Designing a minibinder against a gammaproteobacterial antibiotic biosynthesis monooxygenase

The surface this binder covered was a mix of strands, loops and a short stretch of helix, with a small nonpolar patch, several arginines, a lysine, and a polar turn carrying a glutamate. It belonged to an antibiotic biosynthesis monooxygenase from a Gammaproteobacteria bacterium. All structures and effects on binding described here were computed from a model's assessment of the interface, and none was measured.

Target sequence: MPIDADEEYSNAAVPKPHFAVVLVPARSRSRFSASCVEIFDSALSAMNHADPSNRKFAARVSGPSKSSEGQSIFYLLEWLDESP

Starting binder, 93 residues: HLNFIIDAYRAFRRKGLSDEEFIRELARLSGESPKELLRKARKGAEEGYITLDFNGPEAIENIFDLLVFIFPDFKPEDILNVLMSPEFQALLN

Predicted starting complex, target first:
């Protein structure tokens, strides 16, 4: 018997969600270099460390993923508070 | 130490350089191989991590993404500070 979709989906290599503070230039983007991302263990901790006046915003992100040049990236899932 | 970015962009705007010639100028002023930086930038553009359009309304975002991609040893905060500096902003018009 085939395993249900949830188990089959969980076998895929899906990057983990994280709470983070992200350095963002003038406008929001959907991808970030790992060097622009600082991971936190909770949404509250990320939001407490956000600093929008210095372009740092709290987010849920997915990653890390590797580029073909070996660089680590994160994908935006959602902004937790103020957005760029 | 990052002021060469301003010098490269000034040359880009004043001389009407192409987007790829801008990358060559960045390489020249930083002491890096123009061939290698251009190869890396083209690959990043092919994969959708950067956009080679440094004159339009998205210039700051596109230049930031380029510099983070081709200069992994630079701190992104330092790059952003240069791009937001009055000297760089004056070149955007």
């Amino acid at each position: 018997m085939p395993i249900d979709a949830d188990e089959e989906y969980s076998n895929a290599a899906v990057p983990k969600p994280h709470f983070a503070v992200v350095l963002v230039p003038a406008r929001s983007r959907s991808r970030f270099s790992a060097s622009c991302v600082e991971i936190f263990d909770s949404a509250l901790s990320a939001m407490n460390h956000a600093d929008p006046s210095n372009r740092k915003f709290a987010a849920r992100v997915s990653g890390p993923s590797k580029s073909s040049e070996g660089q680590s990236i994160f994908y935006l899932l959602e902004w937790l508070d103020e957005s760029p | 130490h990052l002021n060469f970015i301003i010098d490269a962009y000034r040359a880009f705007r004043r001389k009407g350089l192409s987007d790829e010639e801008f990358i060559r100028e960045l390489a020249r002023l930083s002491g890096e191989s123009p061939k290698e930086l251009l190869r890396k930038a083209r690959k990043g553009a092919e994969e959708g991590y950067i956009t080679l359009d440094f004159n339009g309304p998205e210039a700051i975002e596109n230049i930031f993404d380029l510099l983070v991609f081709i200069f992994p040893d630079f701190k992104p905060e330092d790059i952003l500070n240069v791009l937001m500096s009055p000297e760089f902003q004056a070149l955007l018009n």

Each design was made from the best design so far and compared with it.

The first design combined E58Q and L80F and was computed to be unfavorable. The binder's Glu58, in a loop, had formed a salt bridge with target Arg27, while Leu80 in helix 5 had rested against target Leu23, Pro25 and Arg55. The variant could not be placed reliably, so its contacts were unknown. A phenyl ring may have fitted the leucine's site poorly, but the two changes could not be separated.

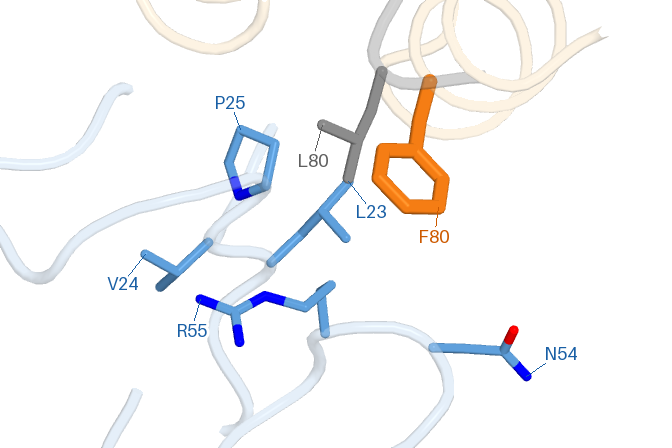
The binder's L80F change, with the old side chain in gray, the new one in orange, and target residues including Leu23, Pro25 and Arg55 in blue. Throughout, dashed lines are the polar contacts of just the one model drawn; some don't hold up in repeat predictions, and the text doesn't count them.

Pairing K40R with L80Y was also inferior by the score. Lys40, in binder helix 3, had only grazed target Glu69, and again no dependable binding mode emerged. Since arginine kept the charge at a marginal position, the bulkier, more polar tyrosine at 80 seemed the likelier cause, though it was not tested alone.

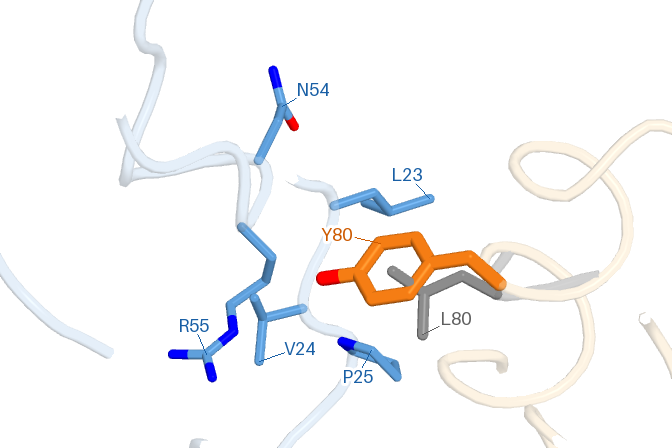
L80Y in the binder, shown with target Leu23, Pro25 and Arg55.

E58D alone was predicted to be tolerated, coming out about level with the start. The shorter aspartate kept the salt bridge to target Arg27 but no longer lay against that side chain, which suggested the packing mattered little. The change was not kept.

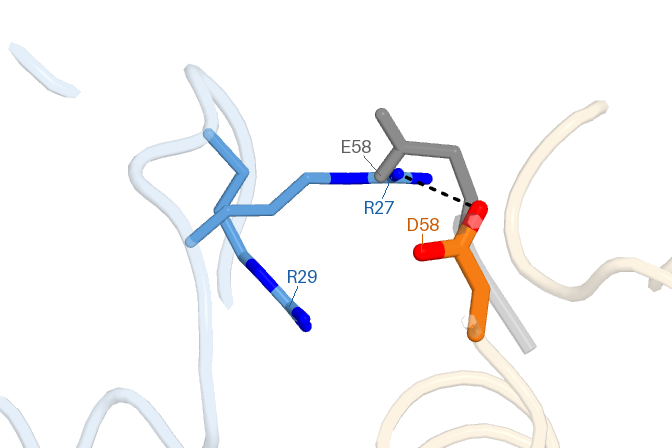
E58D in the binder, with target Arg27 and Arg29.

E58N was likewise computed to be neutral. Asparagine removed the charge and only brushed target Arg27, so even the salt bridge appeared dispensable, as ion pairs exposed to water often are. The starting sequence remained the best design so far.

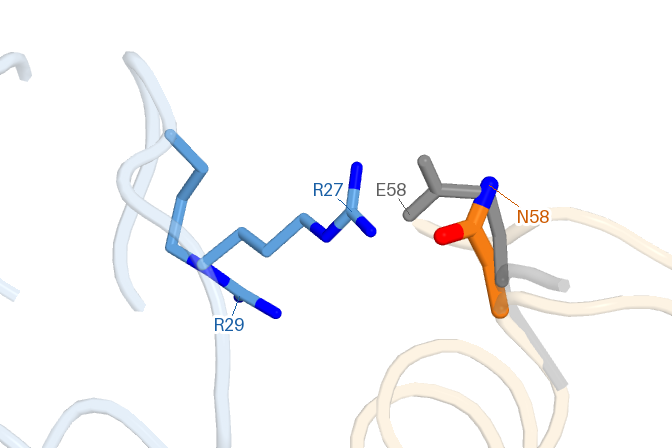
E58N in the binder, with target Arg27 and Arg29.

The next design carried Y49R and F69Y and was predicted to be strongly advantageous. The binder's loop residue Tyr49 had lain against target Arg31, Ser67 and Ile73. Arg49 kept the Ile73 contact and added a hydrogen bond to target Gln71, as suits a long aliphatic stem with a polar tip. In binder helix 4, Tyr69 touched target Glu69 and Gln71 as the phenylalanine had, and gained a backbone hydrogen bond to Gln71.

Meanwhile, binder Glu47 lost its packing against target Ser68 and its hydrogen bond to that residue's backbone. Better engagement of target Gln71 plausibly outweighed this, although neither change could claim the gain alone. Both were carried forward.

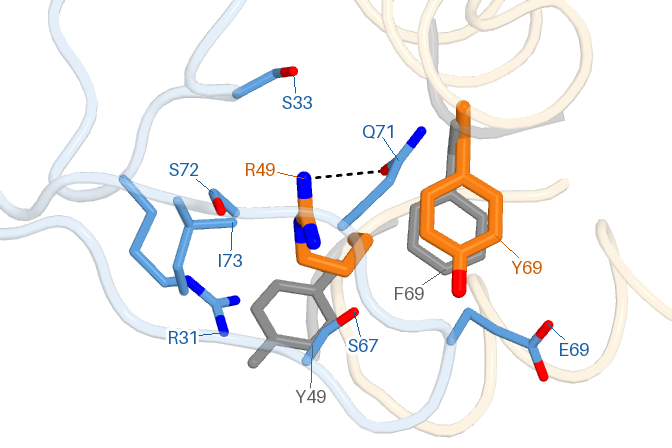
Y49R and F69Y in the binder, with target Arg31, Ser67, Glu69, Gln71 and Ile73.

On that background, R49L was far inferior by the score. Leucine lost the hydrogen bond to target Gln71 and made only glancing contact with target Arg31, Ser67 and Ile73. Binder Glu47 recovered its bond to the backbone of target Ser68, but that did not compensate. The position seemed to need reach and a hydrogen bond donor, and leucine offered neither.

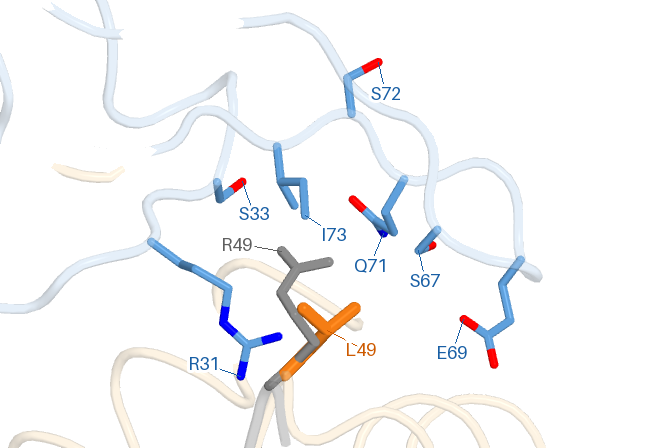
R49L in the binder, with target Arg31, Ser67, Gln71 and Ile73.

R39H was predicted to be severely damaging. Arg39 in binder helix 3 had formed a salt bridge with target Glu69, whereas the shorter, mostly uncharged histidine held no consistent contact. Binder Glu47 also ended up near that same target glutamate, so the arginine may have been offsetting repulsion between the two acids.

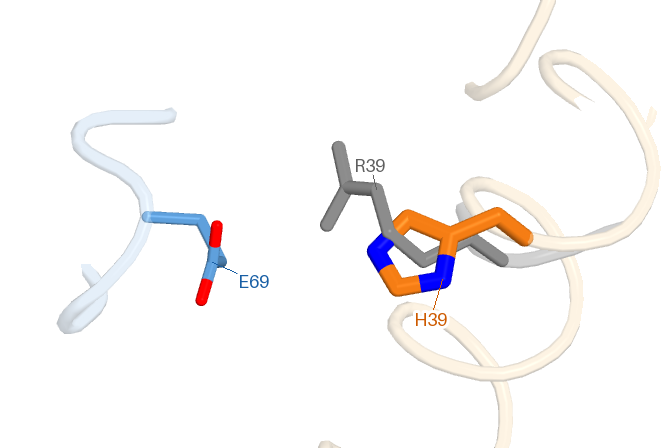
R39H in the binder, with target Glu69.

E77F was computed to be highly unfavorable. Glu77 in binder helix 5 had lain alongside target Lys56 and paired with its charge. With phenylalanine there, the model found no trustworthy arrangement of the complex. A likely reading was that a nonpolar ring could not replace the lysine's acidic partner.

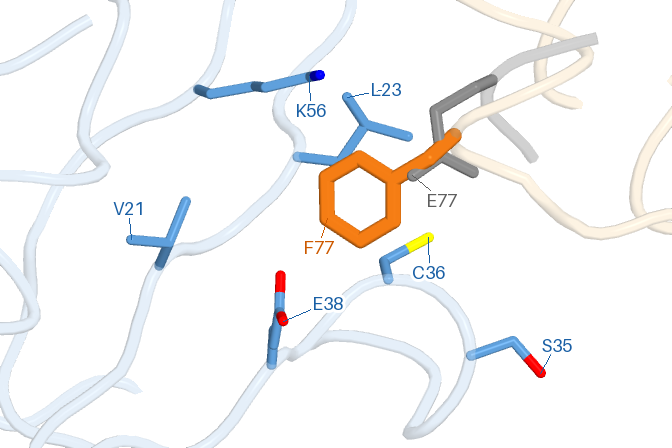
E77F in the binder, with target Leu23, Cys36, Glu38 and Lys56.

E58R was superior by the score and became part of the best design so far. The salt bridge to target Arg27 gave way to two arginines in contact, with their positive charges close together. Guanidinium groups can stack despite their charge, but these contacts did not clearly explain the gain. The result did agree with E58N in suggesting that the binder needed no acid here.

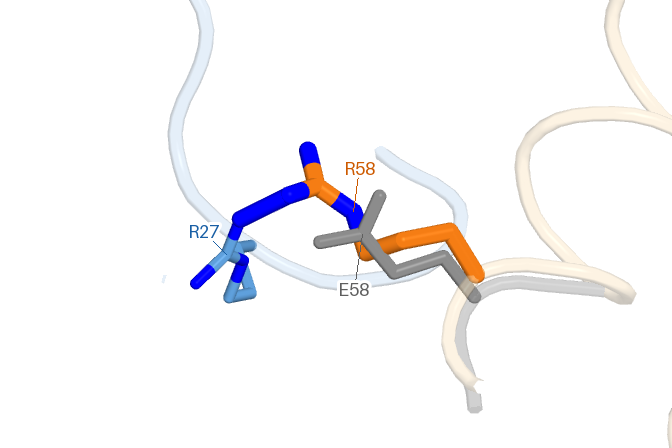
E58R in the binder, with target Arg27.

Making P76A and M84K together was predicted to be very damaging. Both sat in binder helix 5, where Pro76 had nestled against target Ser35 and Cys36 and Met84 had just skimmed target Arg55. The variant's placement was uncertain. Losing the rigid proline ring, bringing a lysine near an arginine, or both could have been responsible.

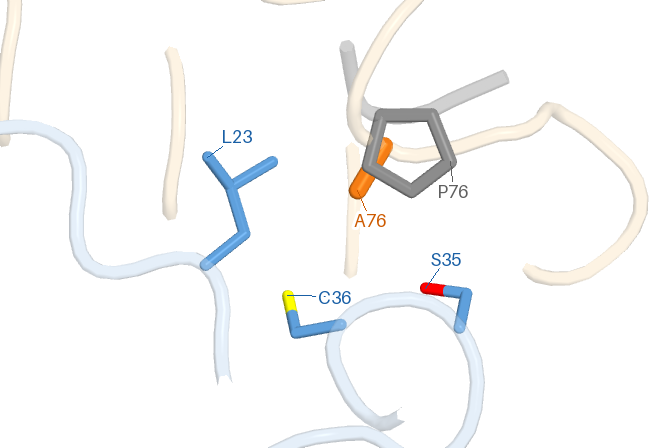
P76A in the binder, with target Leu23, Ser35 and Cys36.

Y69R was computed to be strongly unfavorable. In the best design so far, binder Tyr69 rested on target Gln71, and the arginine variant gave no reliable complex. Phenylalanine and tyrosine had both packed at this spot, so a flat ring probably supplied a surface that a flexible, charged chain could not.

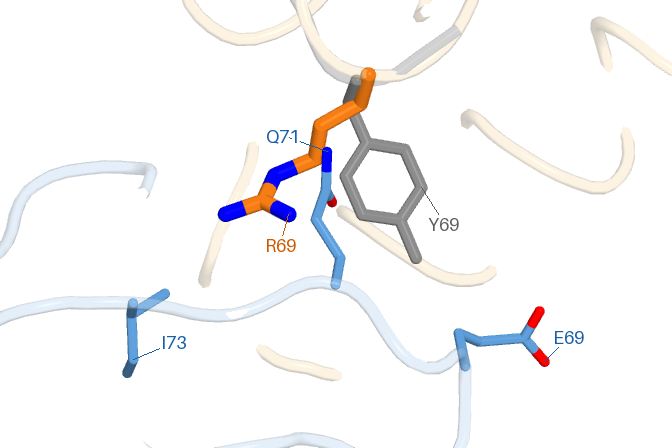
The Y69R variant laid onto the earlier design's pose, with target Glu69, Gln71 and Ile73.

A design with E47D and R49F was much inferior by the score. Binder Glu47 had been near the like charge of target Glu69, and binder Arg49 near that of target Arg31, so relief of repulsion might have been expected. But Arg49 had also bonded to target Gln71 and touched Ile73, and the variant could not be docked with confidence. Phenylalanine's lack of a polar tip fitted the lesson of R49L, though the shorter acid at 47 may have contributed.

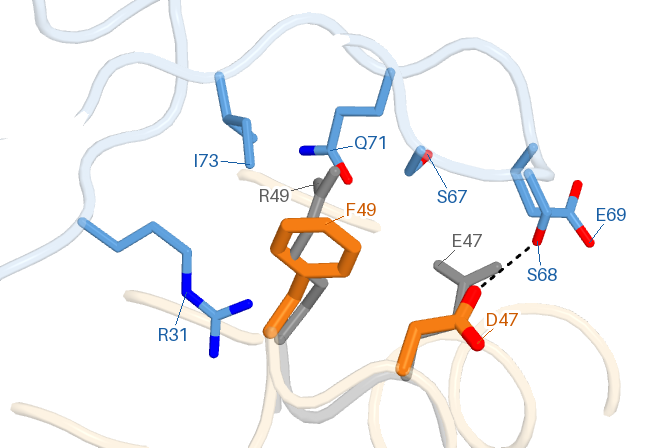
E47D and R49F in the binder, with target Arg31, Ser68, Glu69, Gln71 and Ile73.

R49K with E77R was predicted to be heavily damaging, and the binder was modelled in a different pose. Lys49 kept none of the arginine's hold on target Gln71 and Ile73. Arg77, in place of the acid that had paired with target Lys56, formed a salt bridge with target Asp81, leaned on target Met47 and hydrogen bonded to its backbone. The charge reversal may have driven the move, but it was not isolated, and the new contacts did not make up for those lost.

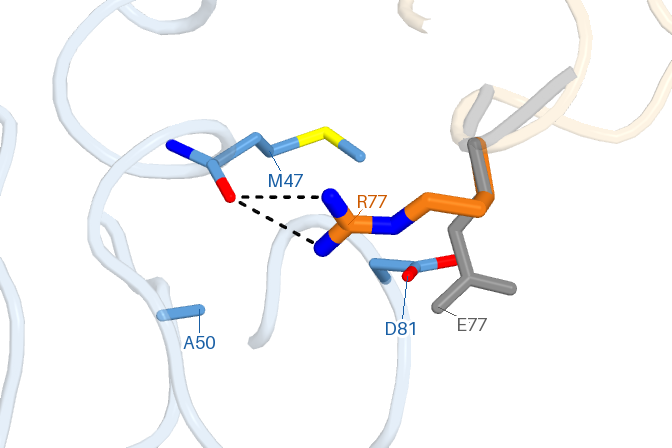
E77R with the old binder laid onto the new pose, beside target Met47, Ala50 and Asp81.

E61D was computed to be favorable and was kept. In the best design so far, Glu61 in binder helix 4 touched target Ala26 and formed a salt bridge with target Arg29. Aspartate preserved both and added hydrogen bonds to the backbone of target Ala26 and Arg27, while binder Ile60 came to rest on Ala26. Removing one methylene apparently set the carboxylate at a better distance from the loop's amides and let the helix sit closer.

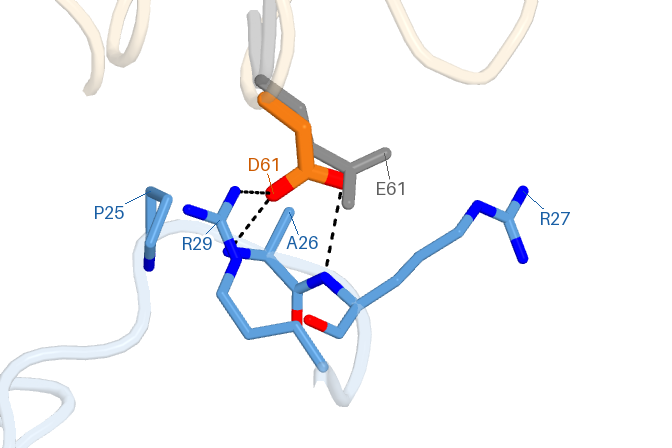
E61D in the binder, with target Pro25, Ala26, Arg27 and Arg29.

Combining D65K and L80W was far inferior by the score. Asp65 in binder helix 4 had paired with target Arg29, and Leu80 had still occupied its site on target Leu23, Pro25 and Arg55. No convincing pose was found for the variant. A lysine facing an arginine and an oversized indole were both plausible causes.

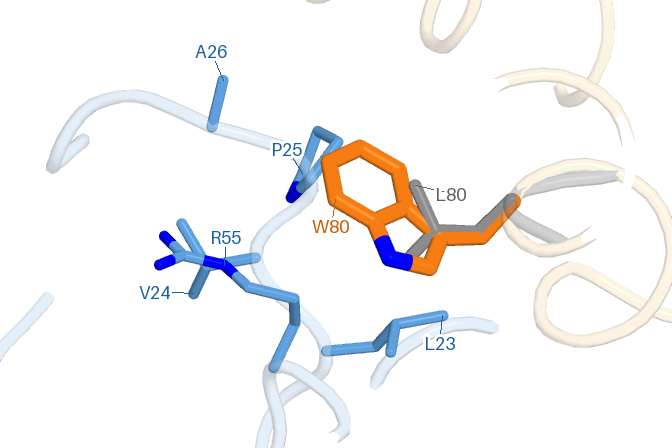
The variant carrying L80W laid onto the earlier design's pose, with target Leu23, Pro25 and Arg55.

D61N was predicted to be severely damaging. Binder Asp61 had engaged both the backbone of target Ala26 and Arg27 and the charge of target Arg29, and with asparagine the binder had no well-defined placement. Because the two side chains are nearly the same size, this pointed to the carboxylate itself, in sharp contrast to binder position 58, where asparagine had been tolerated.

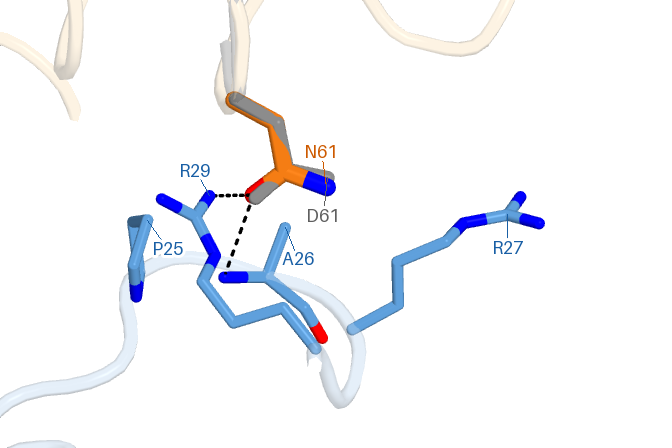
D61N in the binder, with target Pro25, Ala26, Arg27 and Arg29.

The best design overall carried Y49R, E58R, E61D and F69Y. It was far superior to the start by the score, and its interface was predicted with confidence.

Final sequence: HLNFIIDAYRAFRRKGLSDEEFIRELARLSGESPKELLRKARKGAEEGRITLDFNGPRAIDNIFDLLVYIFPDFKPEDILNVLMSPEFQALLN

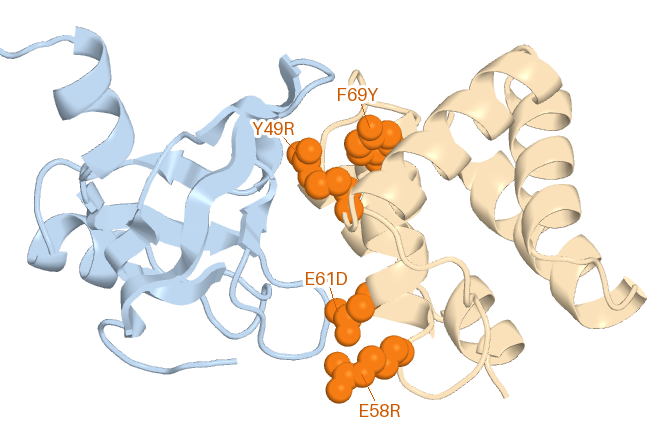
The whole final complex, with the target in pale blue, the binder in pale orange, and side chains that differ from the start as orange spheres.

Taken together, the predictions favored a short acid at binder position 61, where it could meet both the backbone of target Ala26 and Arg27 and the side chain of Arg29. They also favored keeping binder Glu77 opposite target Lys56 and, on weaker evidence, Asp65 opposite target Arg29. Charge matching was not a universal rule, since binder position 58 accepted an acid or asparagine and did best with arginine beside target Arg27.

Around target Gln71 and Ile73, the preferred binder residues were arginine at 49 and an aromatic ring at 69, with the backbone of Gly48 bonding to target Arg31. Binder Arg39 was worth keeping too, although its salt bridge to target Glu69 was not among the final contacts. Binder Phe64, Pro76 and Leu80 covered the nonpolar patch of target Leu23, Pro25 and Cys36, but Phe64 was never varied and the other two changed only alongside other positions.

The predictions argued against removing the binder's charge at 39, 61 or 77, putting a nonpolar side chain at 49, or trading the ring at 69 for arginine. Every design with an aromatic residue at 80 also lost ground, so leucine remained the safer choice there.